The chemical problem at this site was how to cover a largely hydrophobic helix face while accommodating the charges along its edges. The target, an OB domain-containing protein from Candidatus Naiadarchaeales, presented leucines, an alanine and a tyrosine on that helix, along with lysines and a histidine. A strand phenylalanine and a loop glutamate lay nearby.

Target sequence: MTEMQRPRRAPAMERFISEIRKEDIRVKIFGTISGTENGLAVLEDGTGKIIVDTKEPLEKGEKVIIFGRPIENKGKLELQAEIVKEAPALNEKLYKKAHLLLNKGGL

Starting minibinder, 83 residues: MSLKEIIKDIRELAKYTSKKYPEFAKIFDKFLDDFEKNPSPEMKKIAKMLVRALQLAVSGDPKAKKQLNEFVKAYKKMKKRMQ

All structures were computed, and each change in binding reflects how a structure prediction model rated the variant's interface, with nothing measured.

The binder initially leaned on the target with helices 1 and 3. Each variant was made from the best design so far, called the parent.

## Variant 1: positions 18, 42, 58 and 59

With alanine in place of Ser18, aspartate in place of Glu42, alanine in place of Val58 and threonine in place of Ser59, the modelled interface improved. On helix 3, Ala58 kept valine's backbone hydrogen bond to target Asn91 and its packing against Leu94 and Tyr95. Ser59 had touched only target Phe30, whereas threonine also reached Leu90 and Tyr95. Its extra methyl group plausibly helped, although no substitution was isolated. Positions 18 and 42 made no steady target contact. This variant became the parent.

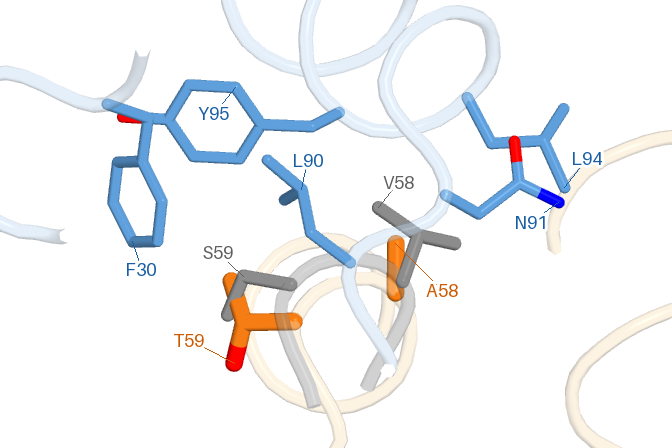
Alanine in place of Val58 and threonine in place of Ser59 near target Phe30, Leu90 and Tyr95, with old side chains gray, new ones orange and target residues blue. Each close-up shows one of several predicted models, with close polar atoms joined by dashes; a bond that most other predictions lack is treated as absent in the text.

## Variant 2: positions 17, 42, 55 and 68

Valine in place of Thr17, glutamate in place of Asp42, methionine in place of Gln55 and isoleucine in place of Leu68 made the modelled interaction much weaker. Only position 55 steadily touched the target, where methionine added Leu102 to glutamine's partners, Tyr95 and Ala98. Binder Asp61 gained target Phe30, but binder Met1 and Asp9 lost Leu101, and Met1 also lost Gly105, suggesting that helix 1 sat less snugly.

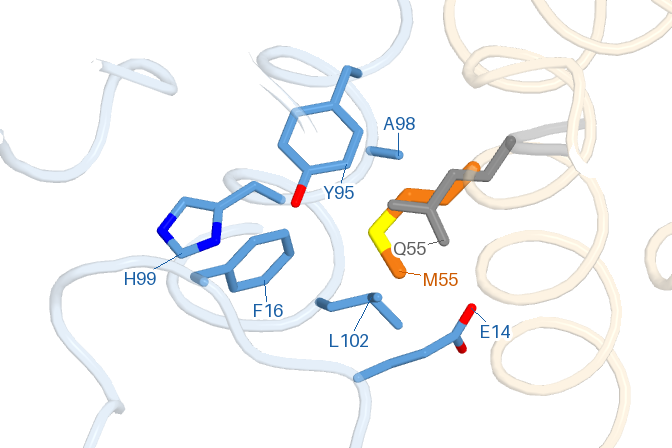
Methionine in place of Gln55 near target Tyr95, Ala98 and Leu102.

## Variant 3: positions 58 and 59

Tryptophan in place of Ala58 and phenylalanine in place of Thr59 were predicted to destabilize the complex severely. The binder could not be placed reliably. The parent's small residues had fitted against target Phe30, Leu90, Leu94 and Tyr95, where two aromatic side chains may have been too bulky.

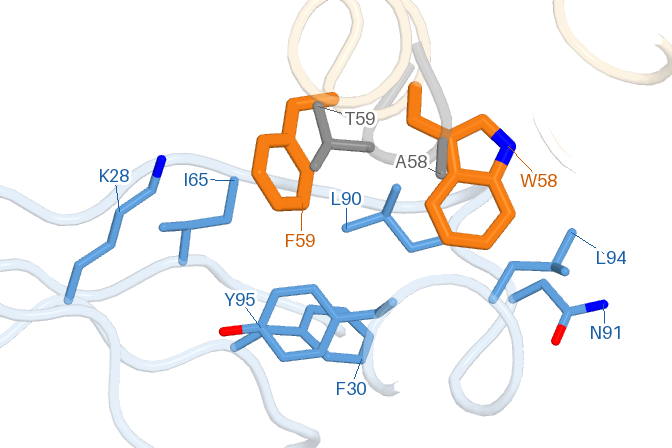
Tryptophan in place of Ala58 and phenylalanine in place of Thr59, with target Phe30, Leu94 and Tyr95.

## Variant 4: positions 55 and 59

The predicted effect of isoleucine in place of Gln55 and valine in place of Thr59 was strongly negative. Ile55 kept glutamine's partners. Val59 retained target Phe30 but exchanged Leu90 and Tyr95 for Ile65, and binder Met1, Glu12 and Val51 lost some packing. Valine resembles threonine in shape, so the missing hydroxyl may have mattered, although Ile55 could also have been responsible.

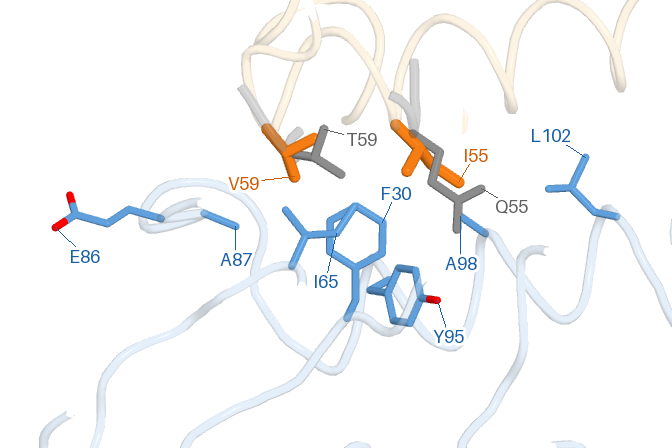
Valine in place of Thr59 and isoleucine in place of Gln55 near target Phe30, Ile65 and Tyr95, with the old binder overlaid on the new pose.

## Variant 5: positions 6 and 59

A variant carrying leucine in place of Ile6 and aspartate in place of Thr59 was predicted to bind far worse. On helix 1, Leu6 held target Leu107 but lost Leu101, while Asp59 retained only target Phe30. Binder Met1 and Phe35 also lost contacts with the target's tail. A carboxylate is costly to strip of water, which probably made it a poor match for this hydrophobic patch.

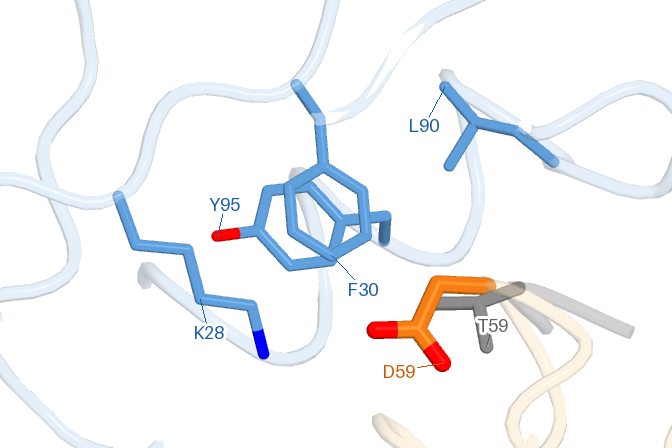
Aspartate in place of Thr59 near target Phe30, Leu90 and Tyr95.

## Variant 6: positions 1 and 6

With tyrosine in place of Met1 and tryptophan in place of Ile6, the modelled interface deteriorated. Tyr1 touched target Lys104 instead of Leu101 and Gly105. Trp6 kept target Leu101 and Leu107 and added Gly105 and Gly106. However, binder Glu12, Tyr16 and Phe35 lost packing, so accommodating the larger rings may have disturbed the fit elsewhere.

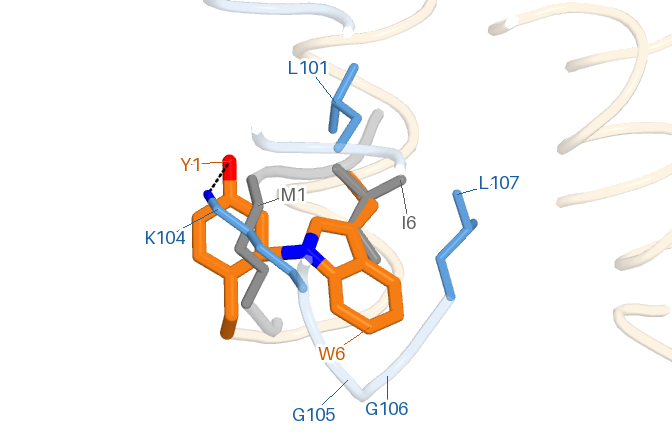
Tryptophan in place of Ile6 and tyrosine in place of Met1 near target Leu101, Lys104 and Leu107.

## Variant 7: positions 10, 12, 48 and 59

Phenylalanine in place of Ile10, lysine in place of Glu12, methionine in place of Lys48 and serine in place of Thr59 had a large negative predicted effect. No dependable pose emerged. In the parent, Glu12 formed a salt bridge with target Lys97, and Lys48 hydrogen-bonded to the backbone of target Leu107. Reversing the first charge and removing the second residue's amine were both plausible liabilities.

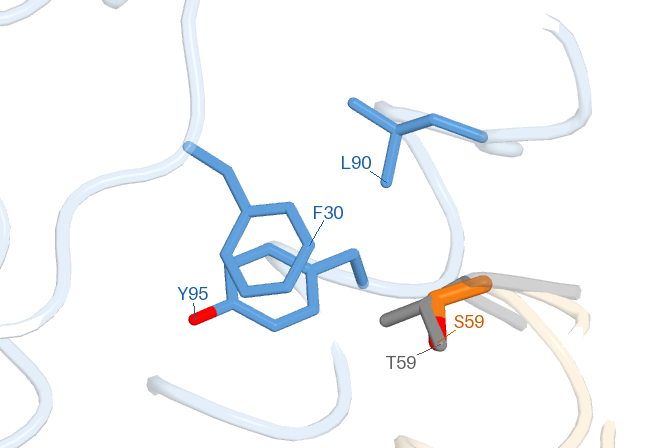
Serine in place of Thr59, overlaid on the parent's pose, with target Phe30, Leu90 and Tyr95.

## Variant 8: positions 35 and 58

Methionine in place of Phe35 and glycine in place of Ala58 weakened the modelled interaction. On helix 2, Phe35 had rested against target Leu107, which methionine did not hold. Gly58 preserved the backbone hydrogen bond to target Asn91 but, lacking a methyl group, lost Leu94 and Tyr95. Reduced hydrophobic coverage at either position could explain the result.

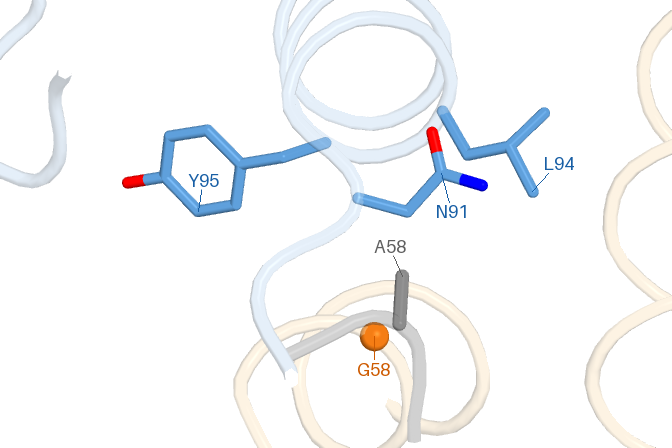
Glycine in place of Ala58 near target Asn91, Leu94 and Tyr95.

## Variant 9: positions 10 and 59

With glutamate in place of Ile10 and phenylalanine in place of Thr59, the design was predicted to bind worse. Position 10 only grazed the target with either side chain. Phe59 kept target Tyr95 but traded Phe30 and Leu90 for Ile65 and Ala87, as though the ring needed room outside threonine's niche. Binder Asp9 also lost packing against target Lys97.

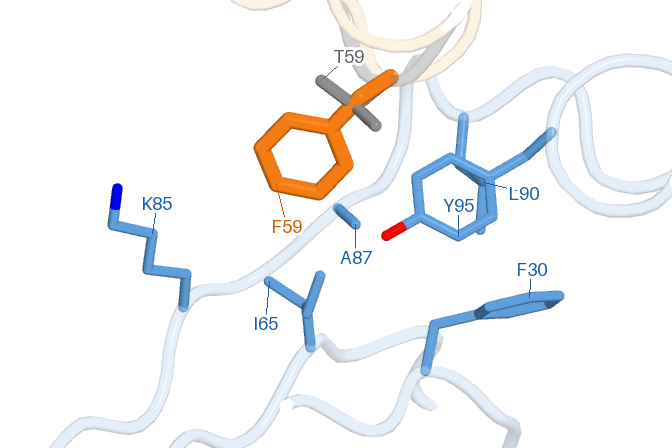
Phenylalanine in place of Thr59 near target Phe30, Ile65, Ala87 and Tyr95.

## Variant 10: positions 48 and 55

Arginine in place of Lys48 and lysine in place of Gln55, both on helix 3, strengthened the modelled interaction. Arg48 preserved the packing against target Leu102 and Leu107 and the hydrogen bond to the latter's backbone. Lys55 kept target Tyr95 and Ala98, added His99 and Leu102, and formed a salt bridge with Glu14. Lysine seemed suited to laying its hydrocarbon stem across the helix and presenting its charge at the edge, though Arg48 may have contributed too. Both substitutions were carried forward.

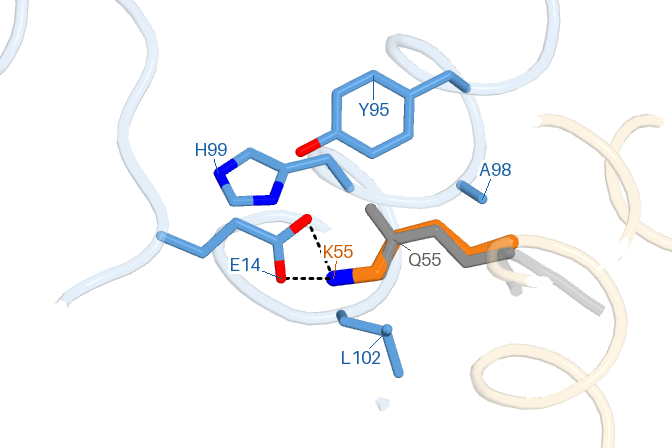
Lysine in place of Gln55 near target Glu14, Tyr95, His99 and Leu102.

## Variant 11: positions 55 and 59

Alanine in place of Lys55 and serine in place of Thr59 were predicted to destabilize the complex. Ala55 lost the salt bridge and touched only target Tyr95, while Ser59 lost target Leu90. Binder Asp61 gained Phe30 packing and a salt bridge to target Lys28, but binder Lys63 also approached that positive charge. These new contacts apparently did not compensate for the shortened side chains.

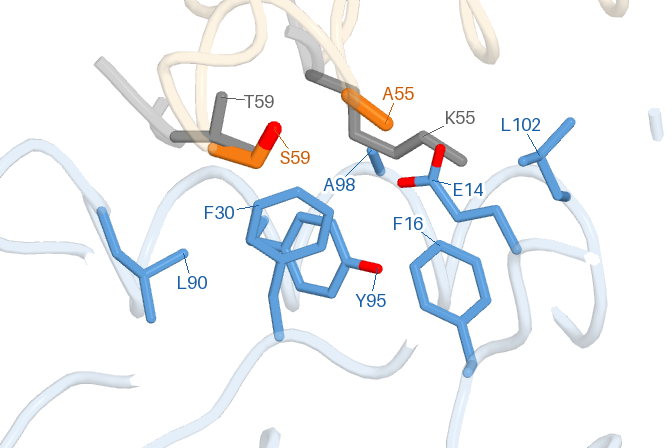
Alanine in place of Lys55 and serine in place of Thr59 near target Glu14, Phe30 and Tyr95.

## Variant 12: positions 52 and 60

For lysine in place of Arg52 and isoleucine in place of Gly60, the predicted effect was negative. Lys52 still lay against target Leu102, and Ile60 packed against target Ala89, which glycine had only brushed. The contacts did not explain the loss, though the binder's loop may have needed glycine's backbone freedom.

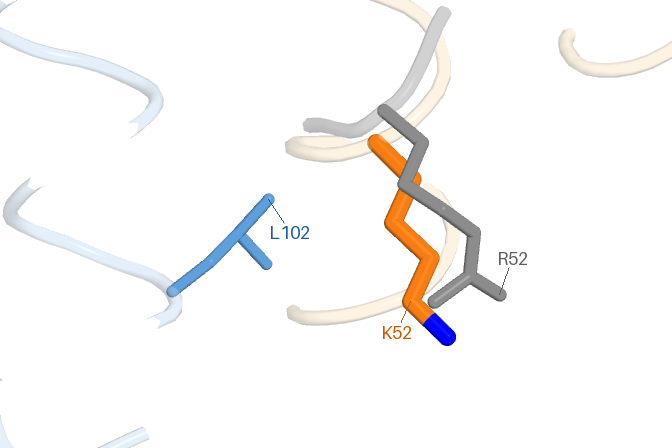
Lysine in place of Arg52 beside target Leu102.

## Variant 13: positions 3 and 53

With asparagine in place of Leu3 and glycine in place of Ala53, the variant was predicted to bind better. Neither position, on helices 1 and 3 respectively, steadily touched the target before or after. Binder Asp9 lost packing against target Lys97, as did binder Val51 against Leu107, so the contacts left the gain unexplained. This variant became the parent.

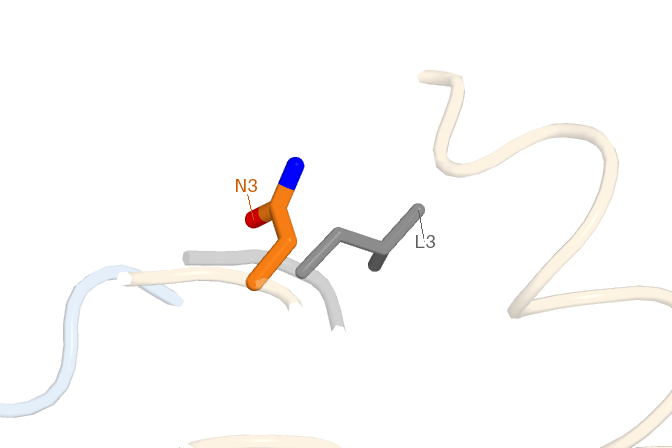
Asparagine in place of Leu3, with no target residue close enough to draw.

## Variant 14: positions 35 and 55

Methionine in place of Phe35 and leucine in place of Lys55 made the modelled interface deteriorate sharply. Met35 only skimmed target Leu107. Leu55 kept target Tyr95, Ala98 and His99 but lost Leu102 and the Glu14 salt bridge. Hydrophobicity alone seemed a poor replacement for lysine's reach and charge, although Met35 may have shared the blame.

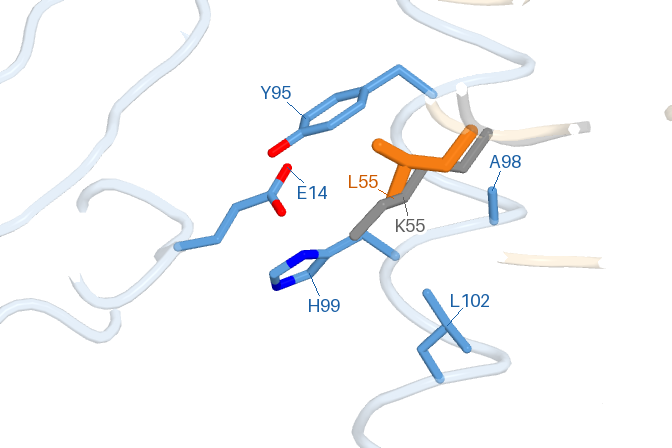
Leucine in place of Lys55 near target Glu14, Tyr95 and His99.

## Variant 15: positions 48 and 55

Leucine in place of Arg48 and arginine in place of Lys55 gave a weaker modelled interaction. Leu48 still touched target Leu107 but could not hydrogen-bond to it through its side chain, and it lost Leu102. Arg55 preserved lysine's packing and hydrogen-bonded to target His99, yet made no salt bridge with Glu14. Keeping the charge had not kept the pairing.

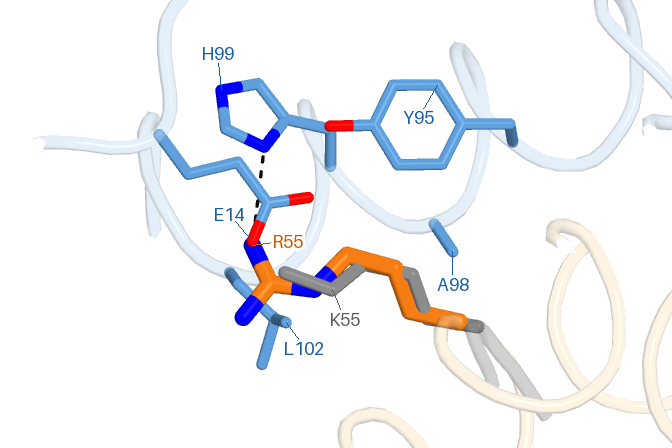
Arginine in place of Lys55 near target Glu14, His99 and Leu102.

## Variant 16: positions 13, 47, 52 and 55

Phenylalanine in place of Leu13, glutamine in place of both Ala47 and Arg52, and proline in place of Lys55 were predicted to destabilize the complex greatly. The pose was too uncertain to assign contacts. Proline removed lysine's charge and probably disrupted helix 3, while phenylalanine may have crowded target Leu94 and Ala98, where binder Leu13 had fitted.

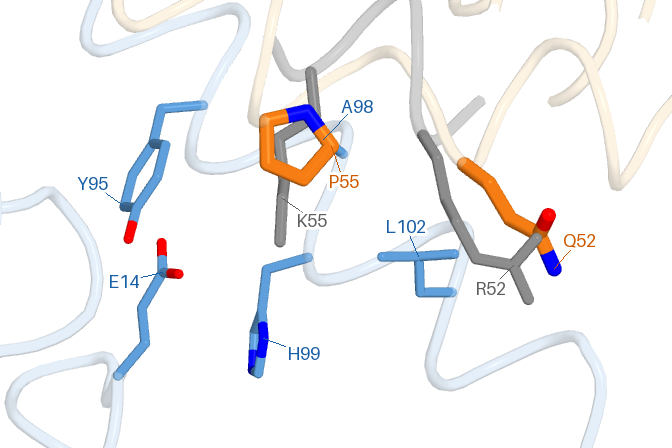
Proline in place of Lys55 and glutamine in place of Arg52, with target Glu14, Tyr95 and Leu102.

## What the predictions favored

Variant 13 was the best overall and was predicted to bind far better than the starting design, with a confidently modelled interface. It carried the new residues Asn3, Ala18, Asp42, Arg48, Gly53, Lys55, Ala58 and Thr59.

Final sequence: MSNKEIIKDIRELAKYTAKKYPEFAKIFDKFLDDFEKNPSPDMKKIARMLVRGLKLAATGDPKAKKQLNEFVKAYKKMKKRMQ

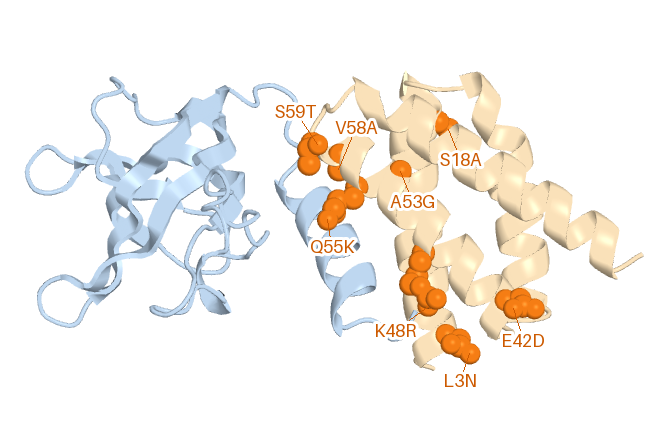
The whole final complex, with the target pale blue, the binder pale orange and side chains that differ from the start as orange spheres.

The predictions favored hydrophobic coverage of the target's helix and tail, from Leu94 to Leu107, by binder Ile6, Leu13, Tyr16, Phe35 and Val51. At the edges, binder Asp9 and Glu12 supplied acids for target Lys97, and binder Arg52 lay against Leu102.

Along helix 3, they favored a long hydrogen-bond donor at 48 for the target's Leu107 backbone and lysine at 55 to reach target Glu14. Small side chains suited the helix's end: alanine at 58, with its backbone bonded to target Asn91, and threonine at 59 among target Phe30, Leu90 and Tyr95.

They disfavored added aromatic bulk at 1, 6, 58 and 59, an acid at 59, methionine at 35, glycine at 58, and loss of the polar contacts at 48 and 55. Because every variant combined substitutions, these preferences for individual positions remained inferences.